# Fitting a nanobody to an ATP-grasp domain-containing protein

The site on this Corynebacterium ATP-grasp domain-containing protein posed a problem of mixed chemistry. Acidic side chains lay among hydrophobic strand residues and aromatic loops, so a binder had to cover nonpolar surface while providing for the charges beside it.

Target sequence: MNIEGTCPLPVKPGMTVNQATKACYDSELGADTYEEQFEGWVDIETLEPGDPGRKVVCCVEDGKCVTVEMKYMEAPITDTCYGVDLNRRPAETAQESTERIAKELQSQGIRTEINDFLILLPDQLVAIEVNECVAWFDPAHWSLEDFLDTSYLA

Starting nanobody (VHH): QVQLQESGGGLVQAGGSLRLTCALSERNDDIKLMGWFRQPPGKEREFVASLRVAYGITHYTDSVKGRFTISRDNAENTLYLQMNSLKTEDTAVYYCAASEFRFVKSPSAFDYWGQGTQVTVSS

This is the structural model for those sequences.
Amino acid sequence: MNIEGTCPLPVKPGMTVNQATKACYDSELGADTYEEQFEGWVDIETLEPGDPGRKVVCCVEDGKCVTVEMKYMEAPITDTCYGVDLNRRPAETAQESTERIAKELQSQGIRTEINDFLILLPDQLVAIEVNECVAWFDPAHWSLEDFLDTSYLA
Amino acid sequence: QVQLQESGGGLVQAGGSLRLTCALSERNDDIKLMGWFRQPPGKEREFVASLRVAYGITHYTDSVKGRFTISRDNAENTLYLQMNSLKTEDTAVYYCAASEFRFVKSPSAFDYWGQGTQVTVSS
């Protein structure tokens, strides 16, 4: 799928646990949730033929999904972000792939920051870790400063 | 269910070093973030260091930067905290923790916790 800032998943940042659970059960996408285990984990499978397995998890705080993370379970991935291929190229290091993808996004006028191996889209509150995940952040929970810190716990 | 067990705490003089170890009872490939927290006497639990499992990205609270190093041994299923140049302010119960999330803001997002190990730094 092509990612353009808005979370395309049935589960979205800012949903309550009940809303996220219902969205997963009501979706055409396969979802496997357990009430005892839902406190941050929702498994969603894409319906597109030939797509690698995806696992979606929600970080829940105060009964709300504050971060939606789509984990890639297999390579190659078929997703794009603003049309940019998110795969690590075989001849590149992870850092080289990160820099290339960020440069391609920047060339489209998309505000893009790099923190180590993370590509950060501050205007969308989206983080990309090459071959690992795409994550959407709830702006009601994450300030821009905290988002750019990428591991804020202090 | 994964269980975490800390060890390596003790009494040390200021300027000394300790190495904390956190053993995970089993491999869990869903763990994406590991970390160390501490609770000083009479204070709330606070963040010390974290390690994102992918690419080994680390983050430290400001008061320990340059003195503490978080690291992981996949083969031994073990997380470490190397603590150098210890100060009396580092006195606390230290906790190992792990999360299935990469991006967290609070201890509540950590799914697994150890029982803690005491570190006491004397002047």

Structures and binding effects here came from model predictions, and experiments might tell a different story. Numbering runs sequentially along each chain, without an antibody scheme. At each step a script made substitutions in the incumbent, the best nanobody so far.

## CDR3 and CDR2 along the strands and loops

Step 1 combined p.Phe101Met and p.Lys105Ile, and predicted affinity fell sharply. In CDR3, Phe101 had rested against target Gly40, Val57, Cys58 and Cys59. Lys105 had paired with target Asp146, hydrogen-bonded to the His141 backbone and lain along Trp142 and Tyr152. Isoleucine could supply neither polar interaction, but the variant could not be placed reliably, and the two substitutions could not be judged separately.

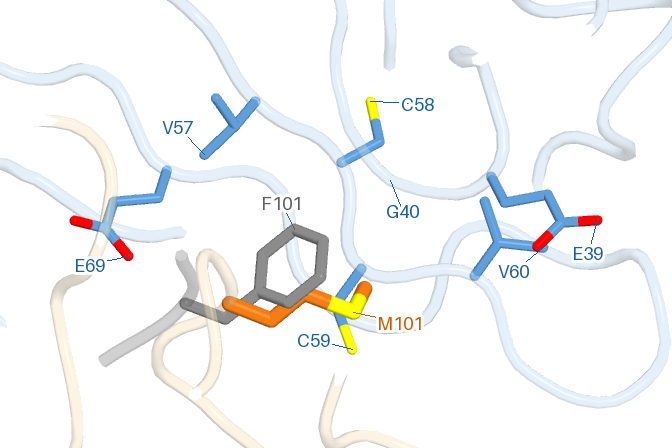
The p.Phe101Met variant is overlaid on the earlier pose near target Val57, Cys58 and Cys59, with the old side chain gray, the new one orange and target residues blue. The close-ups each come from a single predicted structure, whose polar contacts are dashed; the description keeps to bonds found in a majority of the models.

With p.His59Lys and p.Lys105Leu in step 2, predicted affinity also dropped steeply. No dependable binding mode emerged. His59, in CDR2, had packed against target Ser151. Both variants so far had replaced the amine of Lys105 with hydrocarbon, suggesting that its salt bridge mattered, although each carried a second change.

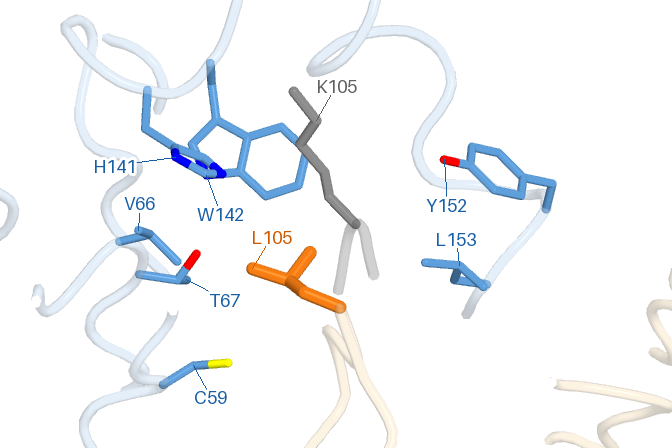
Binder p.Lys105Leu is shown with target His141, Trp142 and Tyr152.

Step 3, p.Tyr55Phe with p.Val104Ala, brought a large fall in predicted affinity. The model settled on no convincing complex. In CDR2, Tyr55 had packed against target Ala94, Phe117, Glu129 and Glu132 and hydrogen-bonded to the Val130 backbone, while CDR3's Val104 had touched target Leu153. Removing the hydroxyl or shrinking the valine could each have been costly.

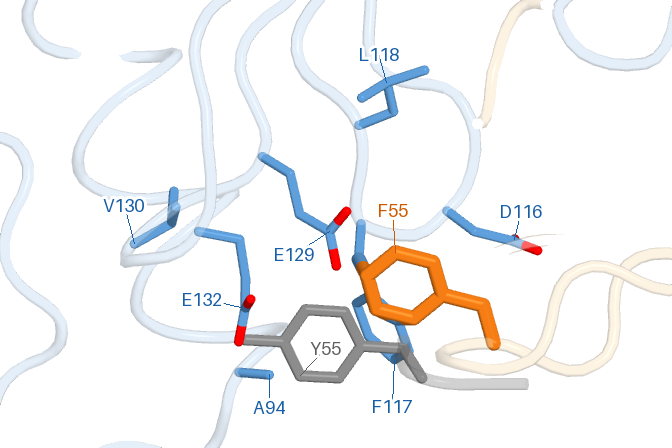
Binder p.Tyr55Phe is shown among target Phe117, Glu129, Val130 and Glu132.

Predicted affinity rose in step 4, which paired p.Ile57Val with p.Glu100Tyr. The binder's Val57, in CDR2, kept isoleucine's contacts with target Asp116 and Phe117. In CDR3, Tyr100 retained the backbone hydrogen bond to target Lys71 and added packing against Gln37. Shedding a carboxylate near an acidic surface may have helped, but neither change was tested alone. Both were carried forward.

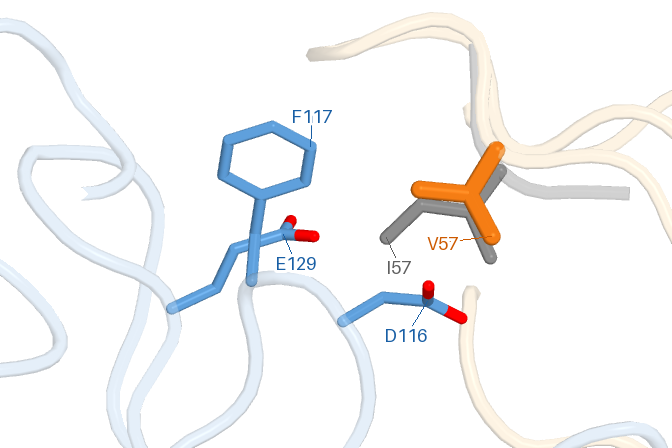
Binder p.Ile57Val is shown beside target Asp116 and Phe117.

## The flanks of the CDR3 and CDR2 contacts

In step 5, p.Ala109His left predicted affinity essentially level. This CDR3 alanine had made no consistent contact, whereas histidine reached target Cys59 and hydrogen-bonded to Glu61. Meanwhile, binder Lys105 lost its bond to the target His141 backbone, possibly offsetting the gain. The incumbent stayed.

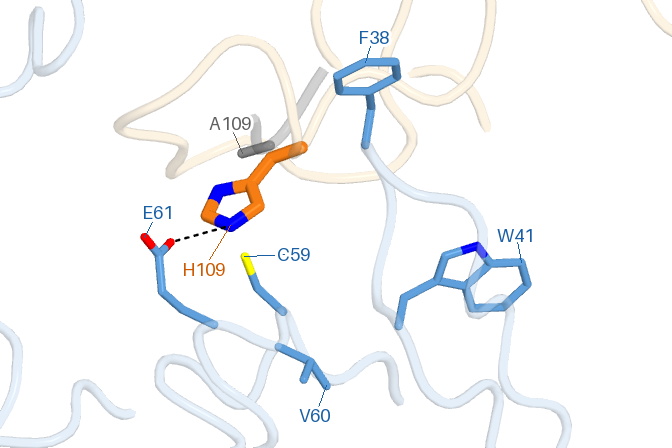
Binder p.Ala109His is shown near target Cys59 and Glu61.

Step 6 introduced p.Val57Tyr, and predicted affinity fell a long way. Tyrosine met the same target residues, Asp116 and Phe117, so the contacts offered no explanation. Since isoleucine and valine had both been accommodated, this CDR2 position perhaps suited a compact branched side chain better than a ring.

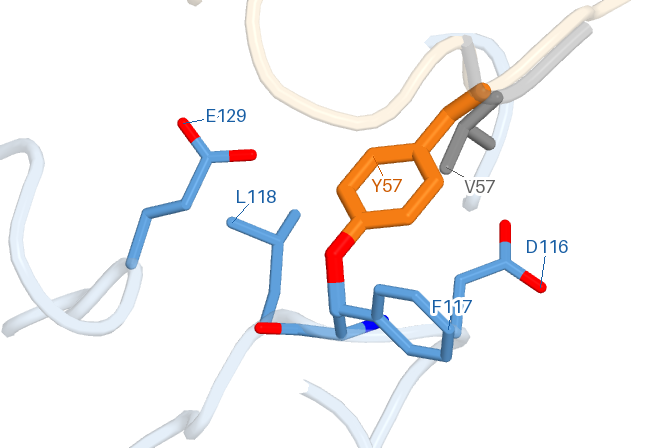
Binder p.Val57Tyr is shown against target Asp116 and Phe117.

After p.Asp111Phe in step 7, predicted affinity hardly moved. The CDR3 aspartate had only grazed target Gln37 and Trp41, while phenylalanine packed against Phe38 and Trp41. The added aromatic contact brought no evident advantage, and the substitution was not kept.

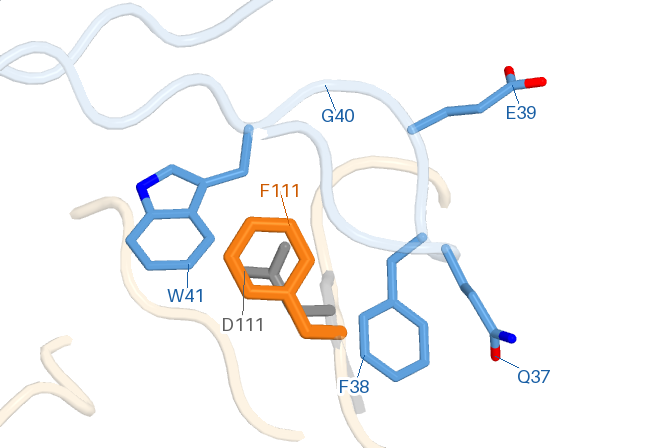
Binder p.Asp111Phe is shown with target Gln37, Phe38 and Trp41.

Step 8 tried p.Val104Phe, with a steep decline in predicted affinity. In the incumbent, Val104 merely brushed target Trp142 and Tyr152. Phenylalanine packed against Leu153, and binder Asp30 gained a backbone hydrogen bond to target Lys71. These gains did not account for the decline, though a bulky ring may have strained CDR3 between Phe103 and Lys105.

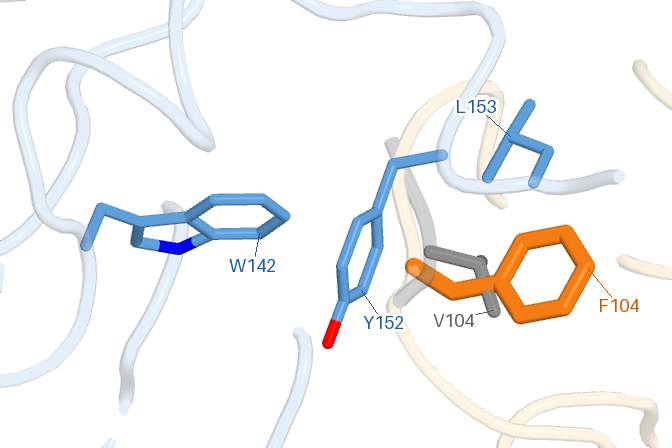
Binder p.Val104Phe is shown near target Trp142, Tyr152 and Leu153.

## The hydrophobic patch and its acidic border

Predicted affinity plunged with p.Phe103Ser in step 9. This CDR3 ring had nestled among target Leu118, Ala127, Cys133, Ala135, Phe137 and Trp142, and with serine no credible complex was found. Because the substitution came alone, it was good evidence for an anchoring role. A small polar side chain presumably left the hydrophobic patch uncovered.

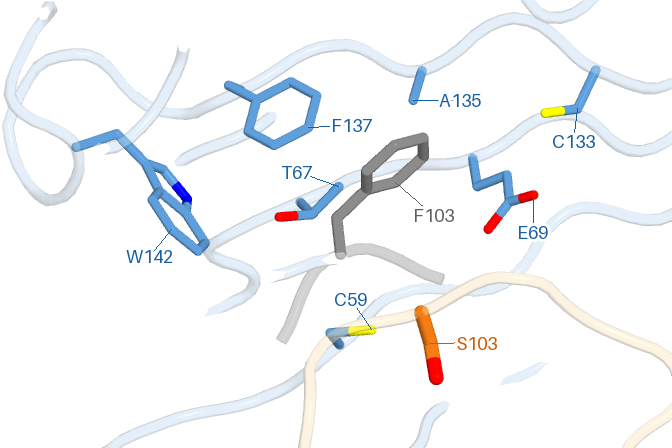
Binder p.Phe103Ser is shown with target Cys133, Ala135, Phe137 and Trp142.

Step 10 made p.Arg52Ile, and predicted affinity held roughly steady. In CDR2, arginine had been in marginal contact with target Leu118, Glu129 and Thr150, and isoleucine just reached Glu129. Other contacts were redistributed. Binder Arg102 gave up its salt bridge to target Glu69 and its packing on Glu69 and Glu132, but settled against Leu118 and Glu129, while binder Phe101 picked up Glu69. The exchange appeared to balance, and Arg52 was retained.

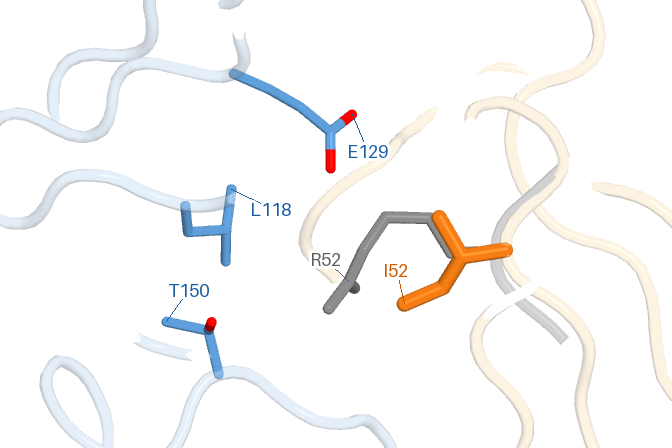
Binder p.Arg52Ile is shown near target Leu118, Glu129 and Thr150.

In step 11, p.Phe101Ala raised predicted affinity. The ring had covered target Trp41, Val57, Cys58 and Cys59, whereas alanine scarcely reached Val57 and Glu69. Elsewhere, binder Phe103 gained packing against target Glu69, and binder Asp30 gained packing on target Lys55 and a backbone bond to Lys71. Binder Lys105 lost its bond to the target His141 backbone. Removing bulk may have let the neighboring residues seat better. This variant became the incumbent.

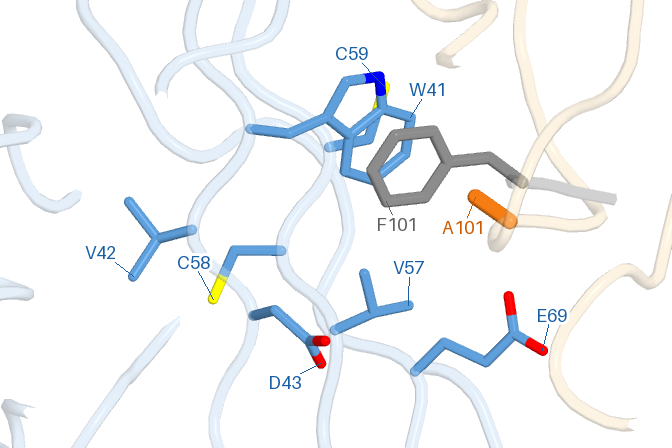
Binder p.Phe101Ala is shown beside target Trp41, Val57, Cys59 and Glu69.

Together, p.Ala54Ser and p.Ala101Pro lowered predicted affinity greatly in step 12. Serine kept the CDR2 contact with target Glu132, and proline packed against target Val57 and Cys59, but the nanobody shifted. Its Lys105 regained the target His141 backbone bond and packed against His141 and Asp146. However, its Tyr100 lost the backbone bond to target Lys71, and framework Phe47 left target Ala154. Proline's constrained backbone was a plausible cause, though serine could not be excluded.

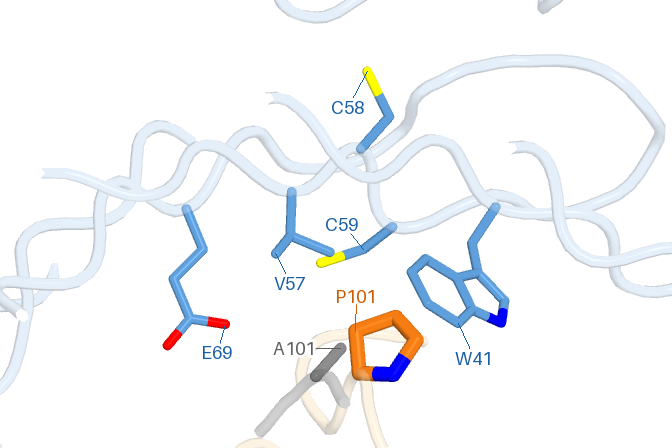
Binder p.Ala101Pro is shown against target Val57, Cys58 and Cys59.

Step 13 joined p.Tyr55Asn to p.Ala101Leu, and predicted affinity sank far below the incumbent's. The binding mode became uncertain. Asparagine lacked the ring and reach with which Tyr55 had met target Phe117 and the Val130 backbone. Leucine restored bulk at position 101, yet the larger phenylalanine had been tolerated there. That made the tyrosine's loss the likelier cause, without isolating it.

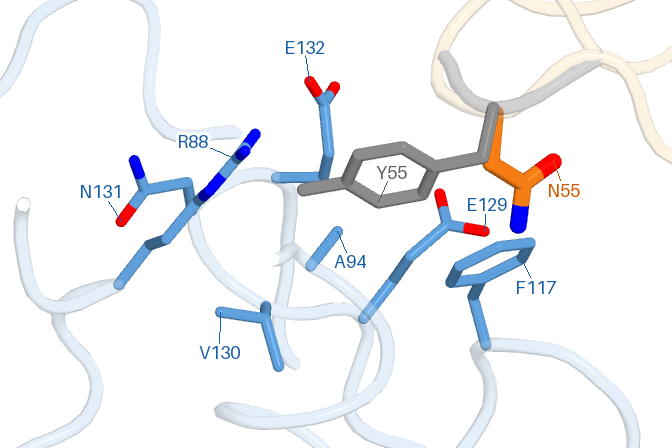
The p.Tyr55Asn variant is overlaid on the earlier pose near target Phe117, Glu129, Val130 and Glu132.

## Around target Lys71 and Glu132

With p.Lys32Ser in step 14, predicted affinity climbed. The CDR1 lysine had lain against target Lys71, putting two positive side chains together. Serine hydrogen-bonded to it instead, probably a more comfortable pairing. Binder Tyr100 also gained contact with target Val57, while binder Arg102 and Val104 lost packing on target Glu132 and Leu153, respectively. Ser32 passed into the incumbent.

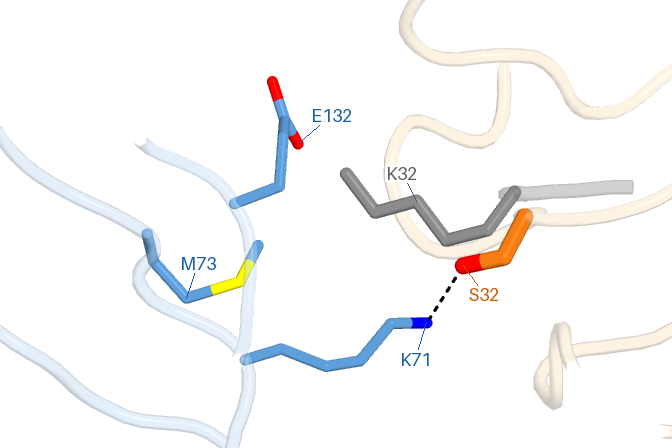
Binder p.Lys32Ser is shown with target Lys71, Met73 and Glu132.

Step 15 combined p.Tyr100Phe and p.Phe103Leu, and the fall in predicted affinity was large. No trustworthy placement remained. Tyr100 had packed on target Trp41 and Val57, and its bond to Lys71 used backbone atoms that phenylalanine shared. Phe103 had spanned the hydrophobic patch, reaching target Thr67, Glu69 and Tyr152 as well. Given the serine result, incomplete filling by leucine seemed likely, although the missing hydroxyl at position 100 might have contributed.

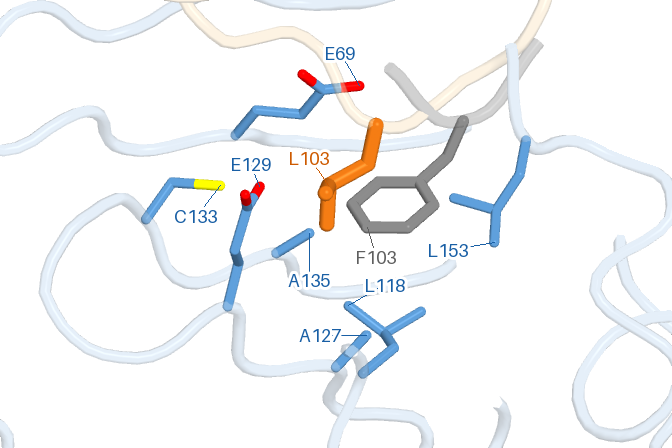
Binder p.Phe103Leu is shown among target Leu118, Ala127, Cys133 and Ala135.

In step 16, p.Ala54Arg cut predicted affinity severely. Arginine kept alanine's packing against target Glu132 and added a salt bridge to it, but also approached the positive target Arg88. Binder Tyr100 lost its contact with target Val57. Repulsion and added bulk may have outweighed the new ion pair.

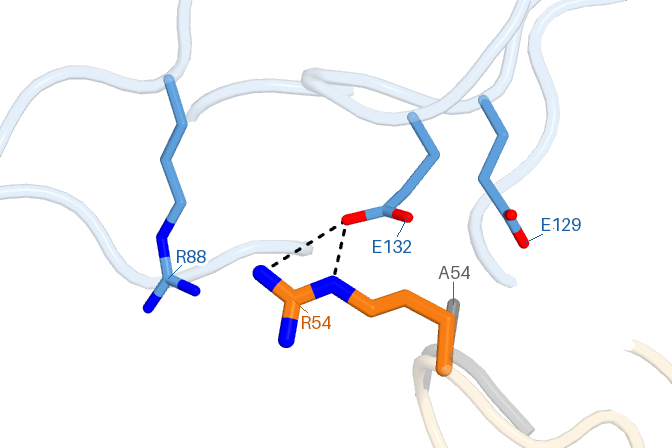
Binder p.Ala54Arg is shown with target Arg88, Glu129 and Glu132.

## The assembled interface

The best design came from step 14 and carried p.Lys32Ser, p.Ile57Val, p.Glu100Tyr and p.Phe101Ala. Its predicted affinity stood far above that of the starting nanobody, and its interface was modelled with confidence.

Final sequence: QVQLQESGGGLVQAGGSLRLTCALSERNDDISLMGWFRQPPGKEREFVASLRVAYGVTHYTDSVKGRFTISRDNAENTLYLQMNSLKTEDTAVYYCAASYARFVKSPSAFDYWGQGTQVTVSS

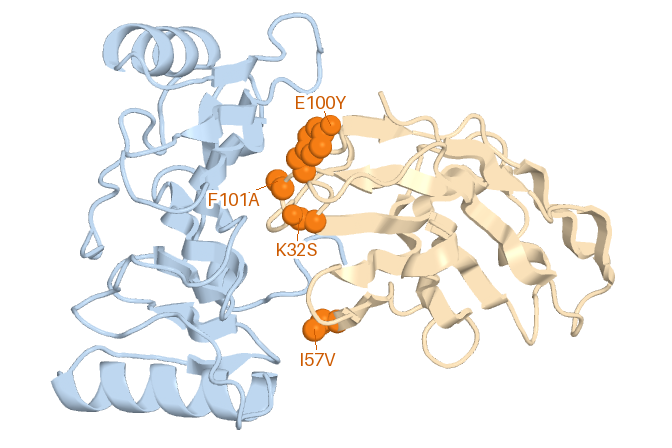
The whole final complex is shown with the target pale blue, the binder pale orange and the side chains that differ from the start as orange spheres.

## What the target asked of a binder

The predictions favored a CDR3 anchored by Phe103 in the hydrophobic patch around target Leu118, Ala135 and Phe137. Positive side chains flanked it, with binder Arg102 pairing with target Glu69 and Glu129, and binder Lys105 with target Asp146. In CDR2, Tyr55 supplied a ring against target Phe117 and a hydrogen bond to the Val130 backbone. Support for Lys105 and Tyr55 came from paired substitutions, and for Arg102 from contacts alone.

Around that core, the predictions favored modest side chains in the binder: serine at 32 facing target Lys71, alanine at 54 and 101, and valine at 57 and 104. Tyr100 covered target Trp41 and Val57, binder Asp30 paired with target Lys55, and binder Phe37, Phe47 and Phe110 gathered around target Leu153.

The changes to avoid, by these predictions, were shrinking binder Phe103, putting rings at binder positions 57 or 104, and placing positive charge against target Lys71 or Arg88. Extra contacts from binder positions 109 and 111 brought no clear computed gain.